# Fitting a nanobody to a bacteriocin immunity protein

The starting design is a 125-residue nanobody (VHH), set against a mostly helical surface of a bacteriocin immunity protein from Enterobacterales.

Target sequence: MSREELVNYLEYLINKYVPSEKKEVFSSRLSKDDIPVKDILSDFNELAVDSIEDADGALIRDIYFHFC

Starting nanobody: QVQLVESGGGSVQAGGSLRLSCAASGTTSNIFEFGWFRQAPGKEREGVAALDLKYGREYYADSVKGRFTVSLDNAKNTVYLQMNSLKPEDTALYYCAAIDYSKKKYMMEENISYWGQGTQVTVSA

Modelled complex:
Amino acid sequence: MSREELVNYLEYLINKYVPSEKKEVFSSRLSKDDIPVKDILSDFNELAVDSIEDADGALIRDIYFHFC
Amino acid sequence: QVQLVESGGGSVQAGGSLRLSCAASGTTSNIFEFGWFRQAPGKEREGVAALDLKYGREYYADSVKGRFTVSLDNAKNTVYLQMNSLKPEDTALYYCAAIDYSKKKYMMEENISYWGQGTQVTVSA
């Protein structure tokens, strides 16, 4: 998984599931040289989001097993 | 409650194979995902493989893809990790993990409901 693919997948998840007032806090970390993937997914996991769609859950697992 | 008991760890030379077993007992009907994690000395515990029971999807760390296979024997409530073409880098304490319906629906370390005690795998050059 390339950096470009990772950023695109994380942007997709943030835009879809993260509340508007928190989106910039999540997205701003995607600009770092060393993207803190584990911290981003952990913060995402703590959000009180509605049900994650099955395909998006599979995407989260793919990101997690690649970087965590 | 659920208990997870790993077995099948041991020492093997590089290029060899091992099969780990994780026997699940107790109220296992609520488990919807099994996984394997590992921790090498001085490193953080990392995900190795997972099996989503609802869709039968398998997930692997890039470092083990094509070498390791996760599977389940429903009759025995036992999950396996077949490890082929082992490398010294695979040396670690291997843990079985399970998520039940009380957790979020994806395998991440912080979502794990039940952990095994671990089984040691040592791969010699």

Numbering runs sequentially along each chain, without an antibody scheme. All structures and outcomes here are computed, and none has been checked by experiment.

The nanobody's CDR2 lies along the target from D54 to F65, while CDR3 covers target L41, S42, N45, I60, R61, Y64 and F65. Binder E33 and E44 form salt bridges with target R61 and K38, respectively. Every substitution is in the binder, and each mutant is compared with the parent, the best design so far.

## 1. Y55L + Y59W

In CDR2, Y55 hydrogen-bonds to target D54, and Y59 lies across target A58, R61, D62 and F65. Should this pair raise or lower predicted binding?

Raise it, most likely, and the mutant becomes the parent. W59 keeps all four neighbors and adds a hydrogen bond to target D62, while L55 only grazes target A58 and R61. Binder D52 gains a salt bridge to target R61, and binder R57 leaves target A58. Tryptophan's broad ring and donor NH plausibly suit this partly acidic patch, though the credit cannot be split.

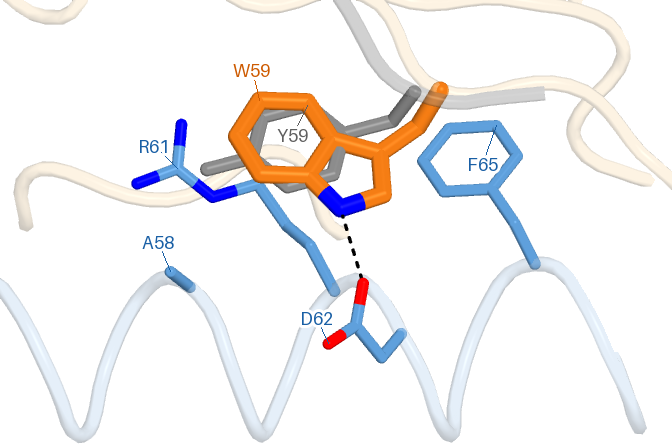
Y59W beside target A58, R61, D62 and F65, with the old side chain gray, the new one orange and target residues blue. Throughout, dashed lines are the polar contacts of just the one model drawn; the description keeps to bonds found in a majority of the models.

## 2. I112V

I112, in CDR3, makes no lasting contact with the target. True or false: trimming it to valine changes predicted binding very little.

False; predicted binding improves, and V112 is carried forward. Valine stays clear of the target too, so contacts do not explain the gain.

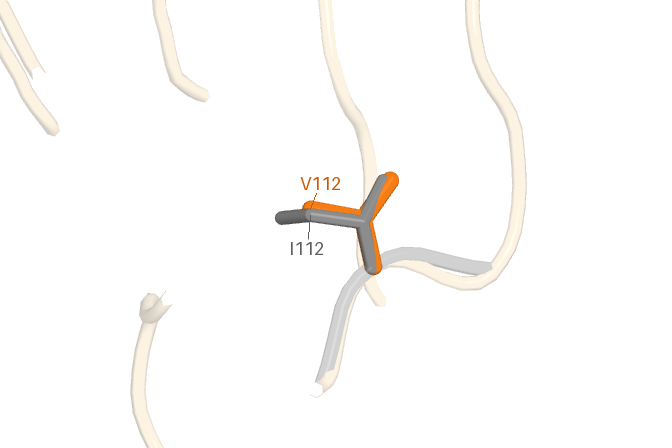
I112V, with no target residue close enough to draw.

## 3. F32E + D52E + W59Y

F32 in CDR1 has no steady partner. D52 pairs with target R61, and W59 covers its patch with hydrogen bonds to target D62 and the A58 backbone. Is predicted binding gained or reduced?

Reduced. Y59 keeps the packing but neither hydrogen bond, E52 merely brushes R61, and E32 finds no partner. Binder R57 also loses a salt bridge to target D62. The lost polar links probably cost more than binder K105 gains by reaching target N45.

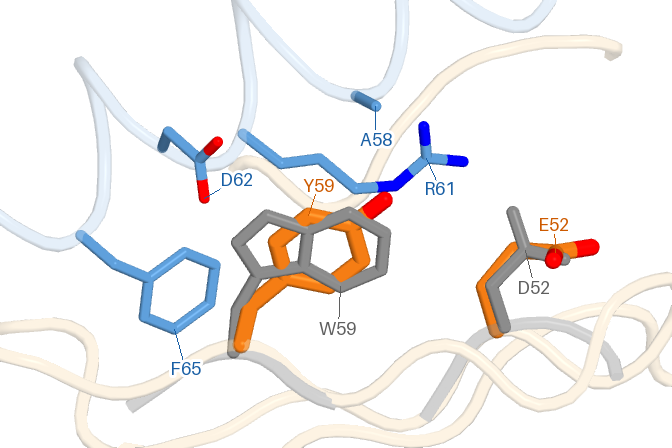
W59Y and D52E near target A58, R61, D62 and F65.

## 4. A50V + Y106K

A50 in CDR2 rests against target F65. Y106 in CDR3 hydrogen-bonds to target N45 and nestles among target I52, G57, I60 and R61. Does the pair raise predicted binding?

It doesn't; it lowers it sharply, leaving no reliable docking arrangement. Lysine would replace an aromatic ring with a positive charge near R61, a plausible problem, but valine may contribute too.

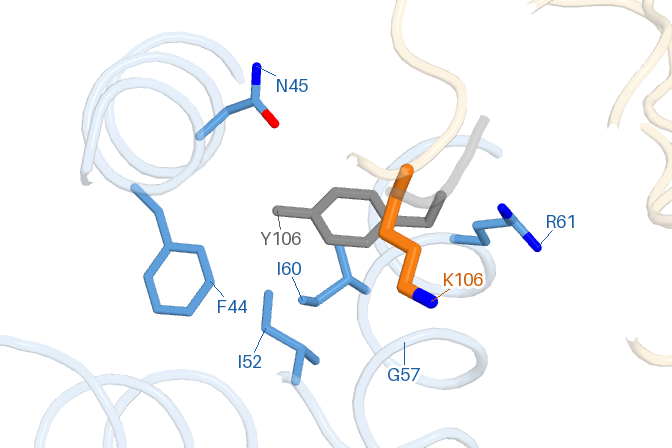
Y106K with target F44, N45, I52, G57, I60 and R61.

## 5. L55Y + W59Y + M107D

L55 now leans on target D54, W59 spans target A58 to F65, and M107 in CDR3 meets target F65. Is this mutant worth making for tighter binding?

No, it is predicted to bind far worse, and its placement is uncertain. Both tyrosines were present in the starting design, so suspicion falls on M107D, which puts a charge against a nonpolar ring.

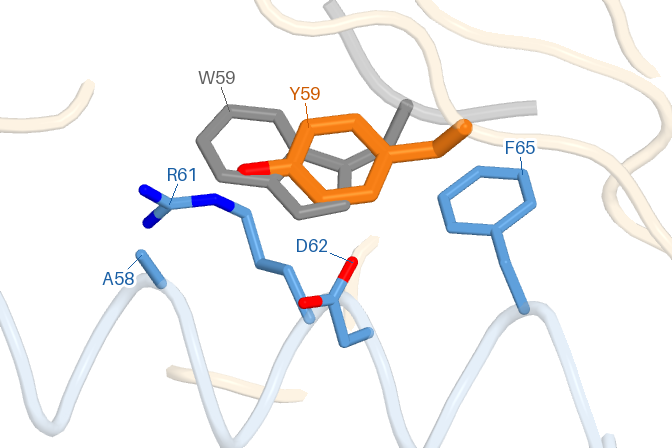
W59Y with target A58, R61, D62 and F65.

## 6. E33S + R57V + M108R

E33 and R57 form salt bridges with target R61 and D62, respectively. M108 lies against target L41 and Y64. Would these substitutions be expected to raise or lower binding?

Lower it, most likely by a lot, and no convincing complex emerges. Removing two charge pairs while putting arginine on a hydrophobic patch offers several possible causes.

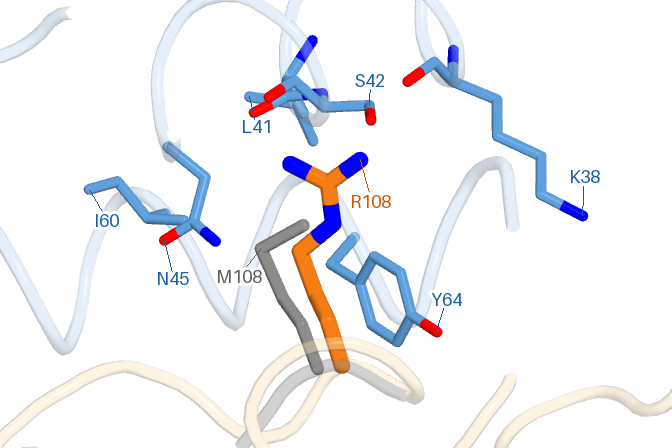
M108R, laid onto the earlier design's pose, with target K38, L41, S42, N45, I60 and Y64.

## 7. K54A + W59L + Y106E

Binder K54 pairs with target D54, while the rings of W59 and Y106 both touch target R61. True or false: predicted binding hardly changes.

False; it deteriorates badly in the prediction, with no dependable binding mode. Alanine cannot keep the salt bridge, and neither leucine nor glutamate offers a flat ring, so the losses may compound.

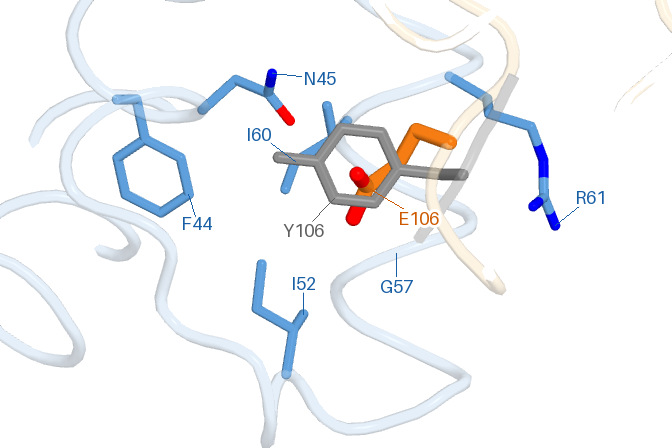
Y106E with target F44, N45, I52, G57, I60 and R61.

## 8. D52E + W59Y + N111D

D52 and W59 both engage target R61, and N111 in CDR3 hydrogen-bonds to target N45. Is modelled binding gained or reduced?

Greatly reduced, and the nanobody has no settled position. Mutant 3 still docked with the first two substitutions, which hints that N111D adds harm. Aspartate lacks asparagine's donor group and brings a charge.

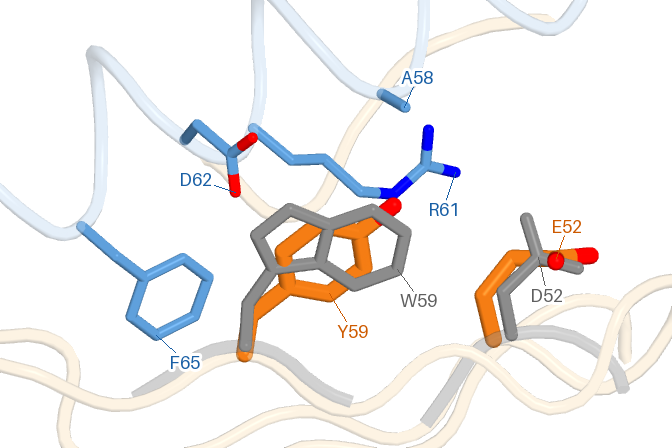
W59Y and D52E beside target A58, R61, D62 and F65.

## 9. W59Y + M107F + M108G

W59 and M107 share target F65, while M108 covers target L41 and Y64. Does this combination raise predicted binding?

It doesn't; it lowers it steeply, and the docking becomes unreliable. Glycine removes a hydrophobic side chain and may loosen CDR3, while phenylalanine may fit less readily than flexible methionine. Neither is tested alone.

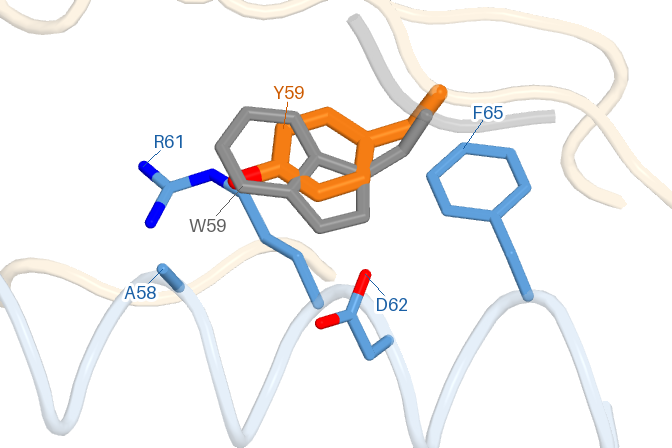
W59Y against target A58, R61, D62 and F65.

## 10. F34Y + K104R + S113A

Neither F34 in CDR1 nor K104 and S113 in CDR3 holds a steady target contact. Is this mutant worth making for tighter binding?

Yes, likely so: predicted binding improves, and all three substitutions enter the parent. R104 lies against target N45 and A48 and hydrogen-bonds to their backbones, while Y34 and A113 stay out of contact. Arginine's several donors suit exposed carbonyls where a helix gives way to a loop. That is the visible explanation, though the other two could help indirectly.

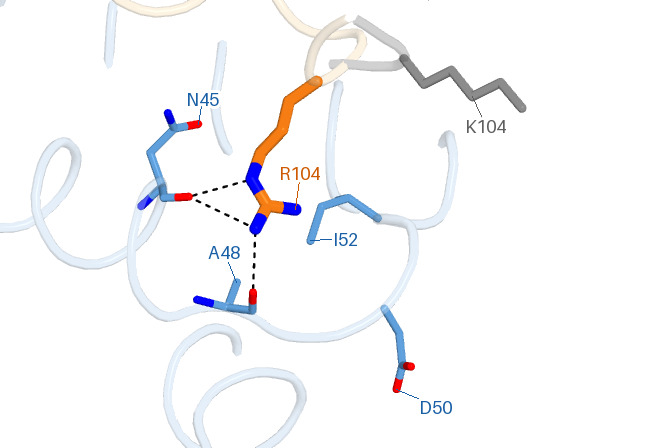
K104R with target N45, A48, D50 and I52.

## 11. D52L + R57F + R104K

D52 and R57 make salt bridges to target R61 and D62, and R104 holds the target backbone at N45 and A48. Should predicted binding rise or fall?

Fall, most likely a long way, with no trustworthy complex. Earlier parents docked with K104, so trading two charged partners for hydrophobic residues probably accounts for much of the damage.

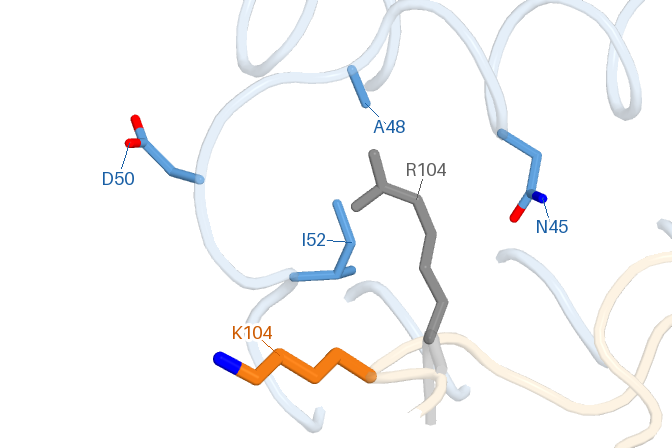
R104K, laid onto the earlier design's pose, with target N45, A48, D50 and I52.

## 12. A50D

A50 presents only a methyl group to target F65. True or false: aspartate here changes predicted binding very little.

False; predicted binding worsens. Binder D50 keeps the F65 contact and gains a salt bridge to target R61, but binder E33 loses its packing against R61. Binder F37 and E109 lose contacts with target Y64. New polar links elsewhere, including binder K105 to target D54, do not compensate. A larger, charged group here seems to disturb the surrounding fit.

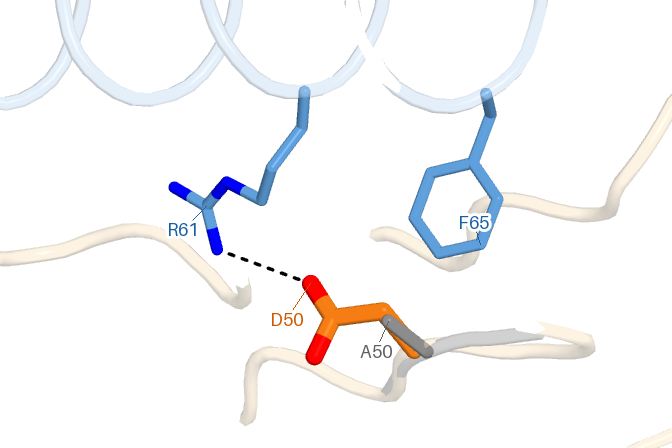
A50D with target R61 and F65.

## 13. Y106N + M108A

Y106 touches target N45, I52, G57, I60 and R61, and M108 touches target L41, N45 and Y64. Is predicted binding gained or reduced?

Reduced, heavily, and the nanobody cannot be placed with confidence. Both replacements are smaller, which probably strips away much of CDR3's hydrophobic packing.

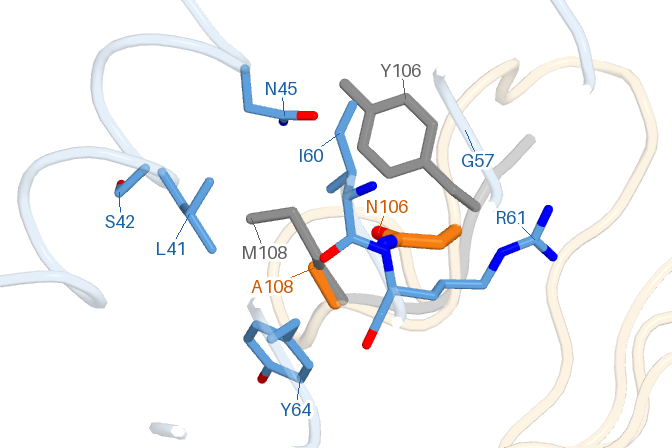
Y106N and M108A, laid onto the earlier design's pose, with target L41, S42, N45, G57, I60, R61 and Y64.

## 14. F32W + Y106I + N111D

F32 now skims target R61, while Y106 and N111 each hydrogen-bond to target N45. Do these substitutions raise predicted binding?

They don't; it drops a long way, without a credible docked structure. Isoleucine cannot replace tyrosine's hydrogen bond, and aspartate alters a second link to N45. The bulkier W32 has an unknown share.

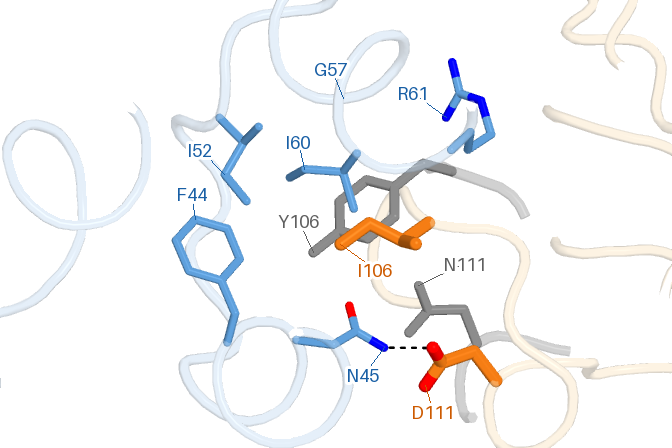
Y106I with target F44, N45, I52, G57, I60 and R61.

## 15. W59T + Y106M + M107Y

W59 and Y106 both press against target R61 and its neighbors, and M107 meets target F65. Is this mutant worth making for tighter binding?

No, it is expected to bind far worse, and its orientation is unresolved. Apparently a new ring at 107 cannot make up for those removed at 59 and 106, and it may be a poor fit itself.

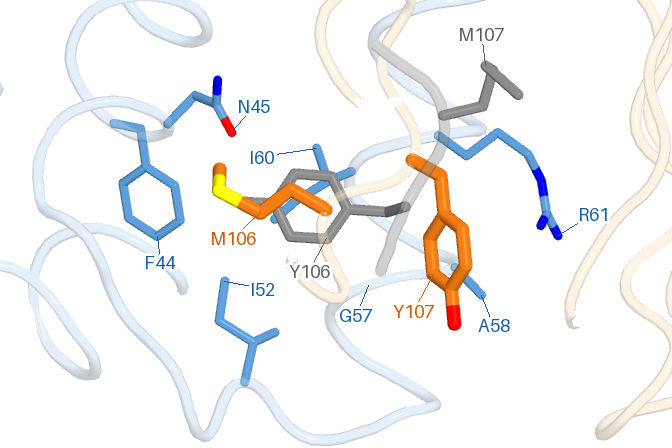
Y106M and M107Y with target F44, N45, I52, G57, A58, I60 and R61.

## 16. W59A + Y106I

W59 and Y106 each make broad contact, with hydrogen bonds to target D62 and N45, respectively. Would replacing both be expected to raise or lower binding?

Lower it, most likely by a wide margin. This mutant still docks, so the losses are visible: A59 touches only target R61, I106 only target I60 and R61, and both hydrogen bonds vanish. Binder R104 also loses its bond to the target A48 backbone. Smaller aliphatic groups seem unable to cover what the two rings do.

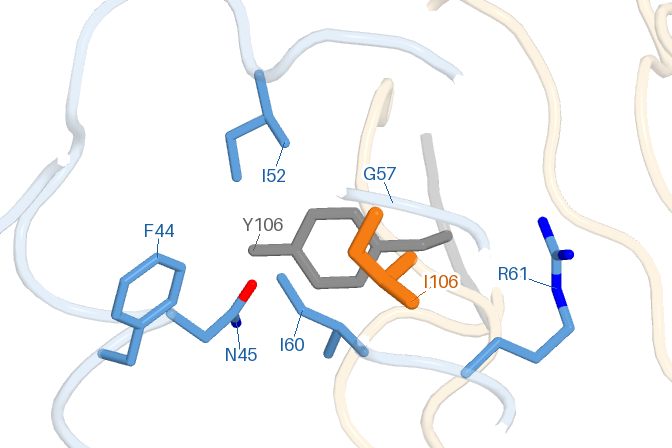
Y106I beside target F44, N45, I52, G57, I60 and R61.

## 17. K105Q

K105 in CDR3 has only a glancing contact with target R61. True or false: glutamine changes predicted binding very little.

True, and the parent keeps its lysine. Q105 shows a backbone hydrogen bond with R61, but this side chain seems to contribute little either way.

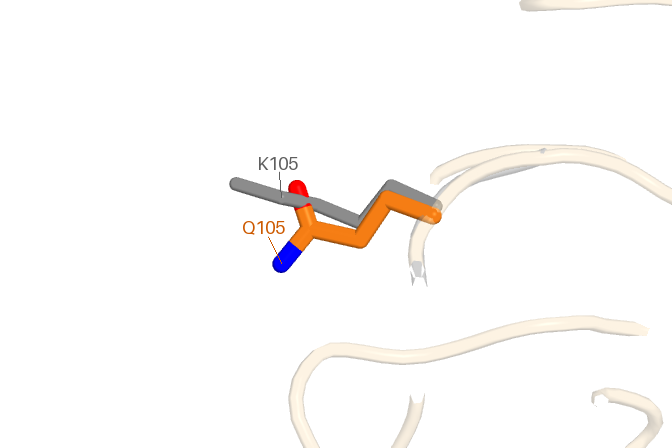
K105Q, with no target residue near enough to draw.

## What this target wants

The best design is mutant 10, carrying F34Y + Y55L + Y59W + K104R + I112V + S113A. It is predicted to bind far better than the start, with a confidently modelled interface.

Final nanobody: QVQLVESGGGSVQAGGSLRLSCAASGTTSNIFEYGWFRQAPGKEREGVAALDLKLGREWYADSVKGRFTVSLDNAKNTVYLQMNSLKPEDTALYYCAAIDYSKRKYMMEENVAYWGQGTQVTVSA

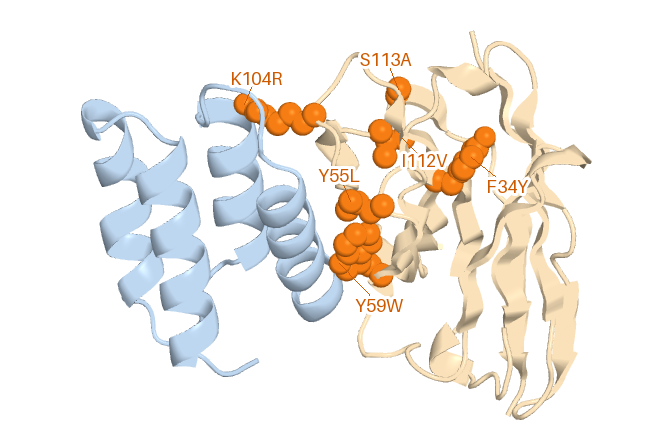
The final complex, with the target pale blue, the binder pale orange and side chains that differ from the start as orange spheres.

The predictions favor two large aromatics that also hydrogen-bond: binder W59 across target A58, R61, D62 and F65, and binder Y106 between target N45 and I60. Every mutant replacing either fares worse, though always with other substitutions present. Hydrophobic side chains appear to suit binder 107 and 108, where methionines cover target F65, L41 and Y64, with a small alanine at binder 50.

Around that core, the predictions favor matched polar partners. Binder E33 and D52 meet target R61, binder K54 meets target D54, and binder R57 meets target D62. Binder R104 reaches the target backbone at N45 and A48, and binder N111 bonds to target N45. Valine is preferred to isoleucine at binder 112, for reasons the contacts leave open.

The changes to avoid, by these predictions, are shrinking the aromatics, putting charges on the hydrophobic contacts and removing established salt bridges. An extra salt bridge is no guarantee either, since A50D gains one and is still predicted to bind worse.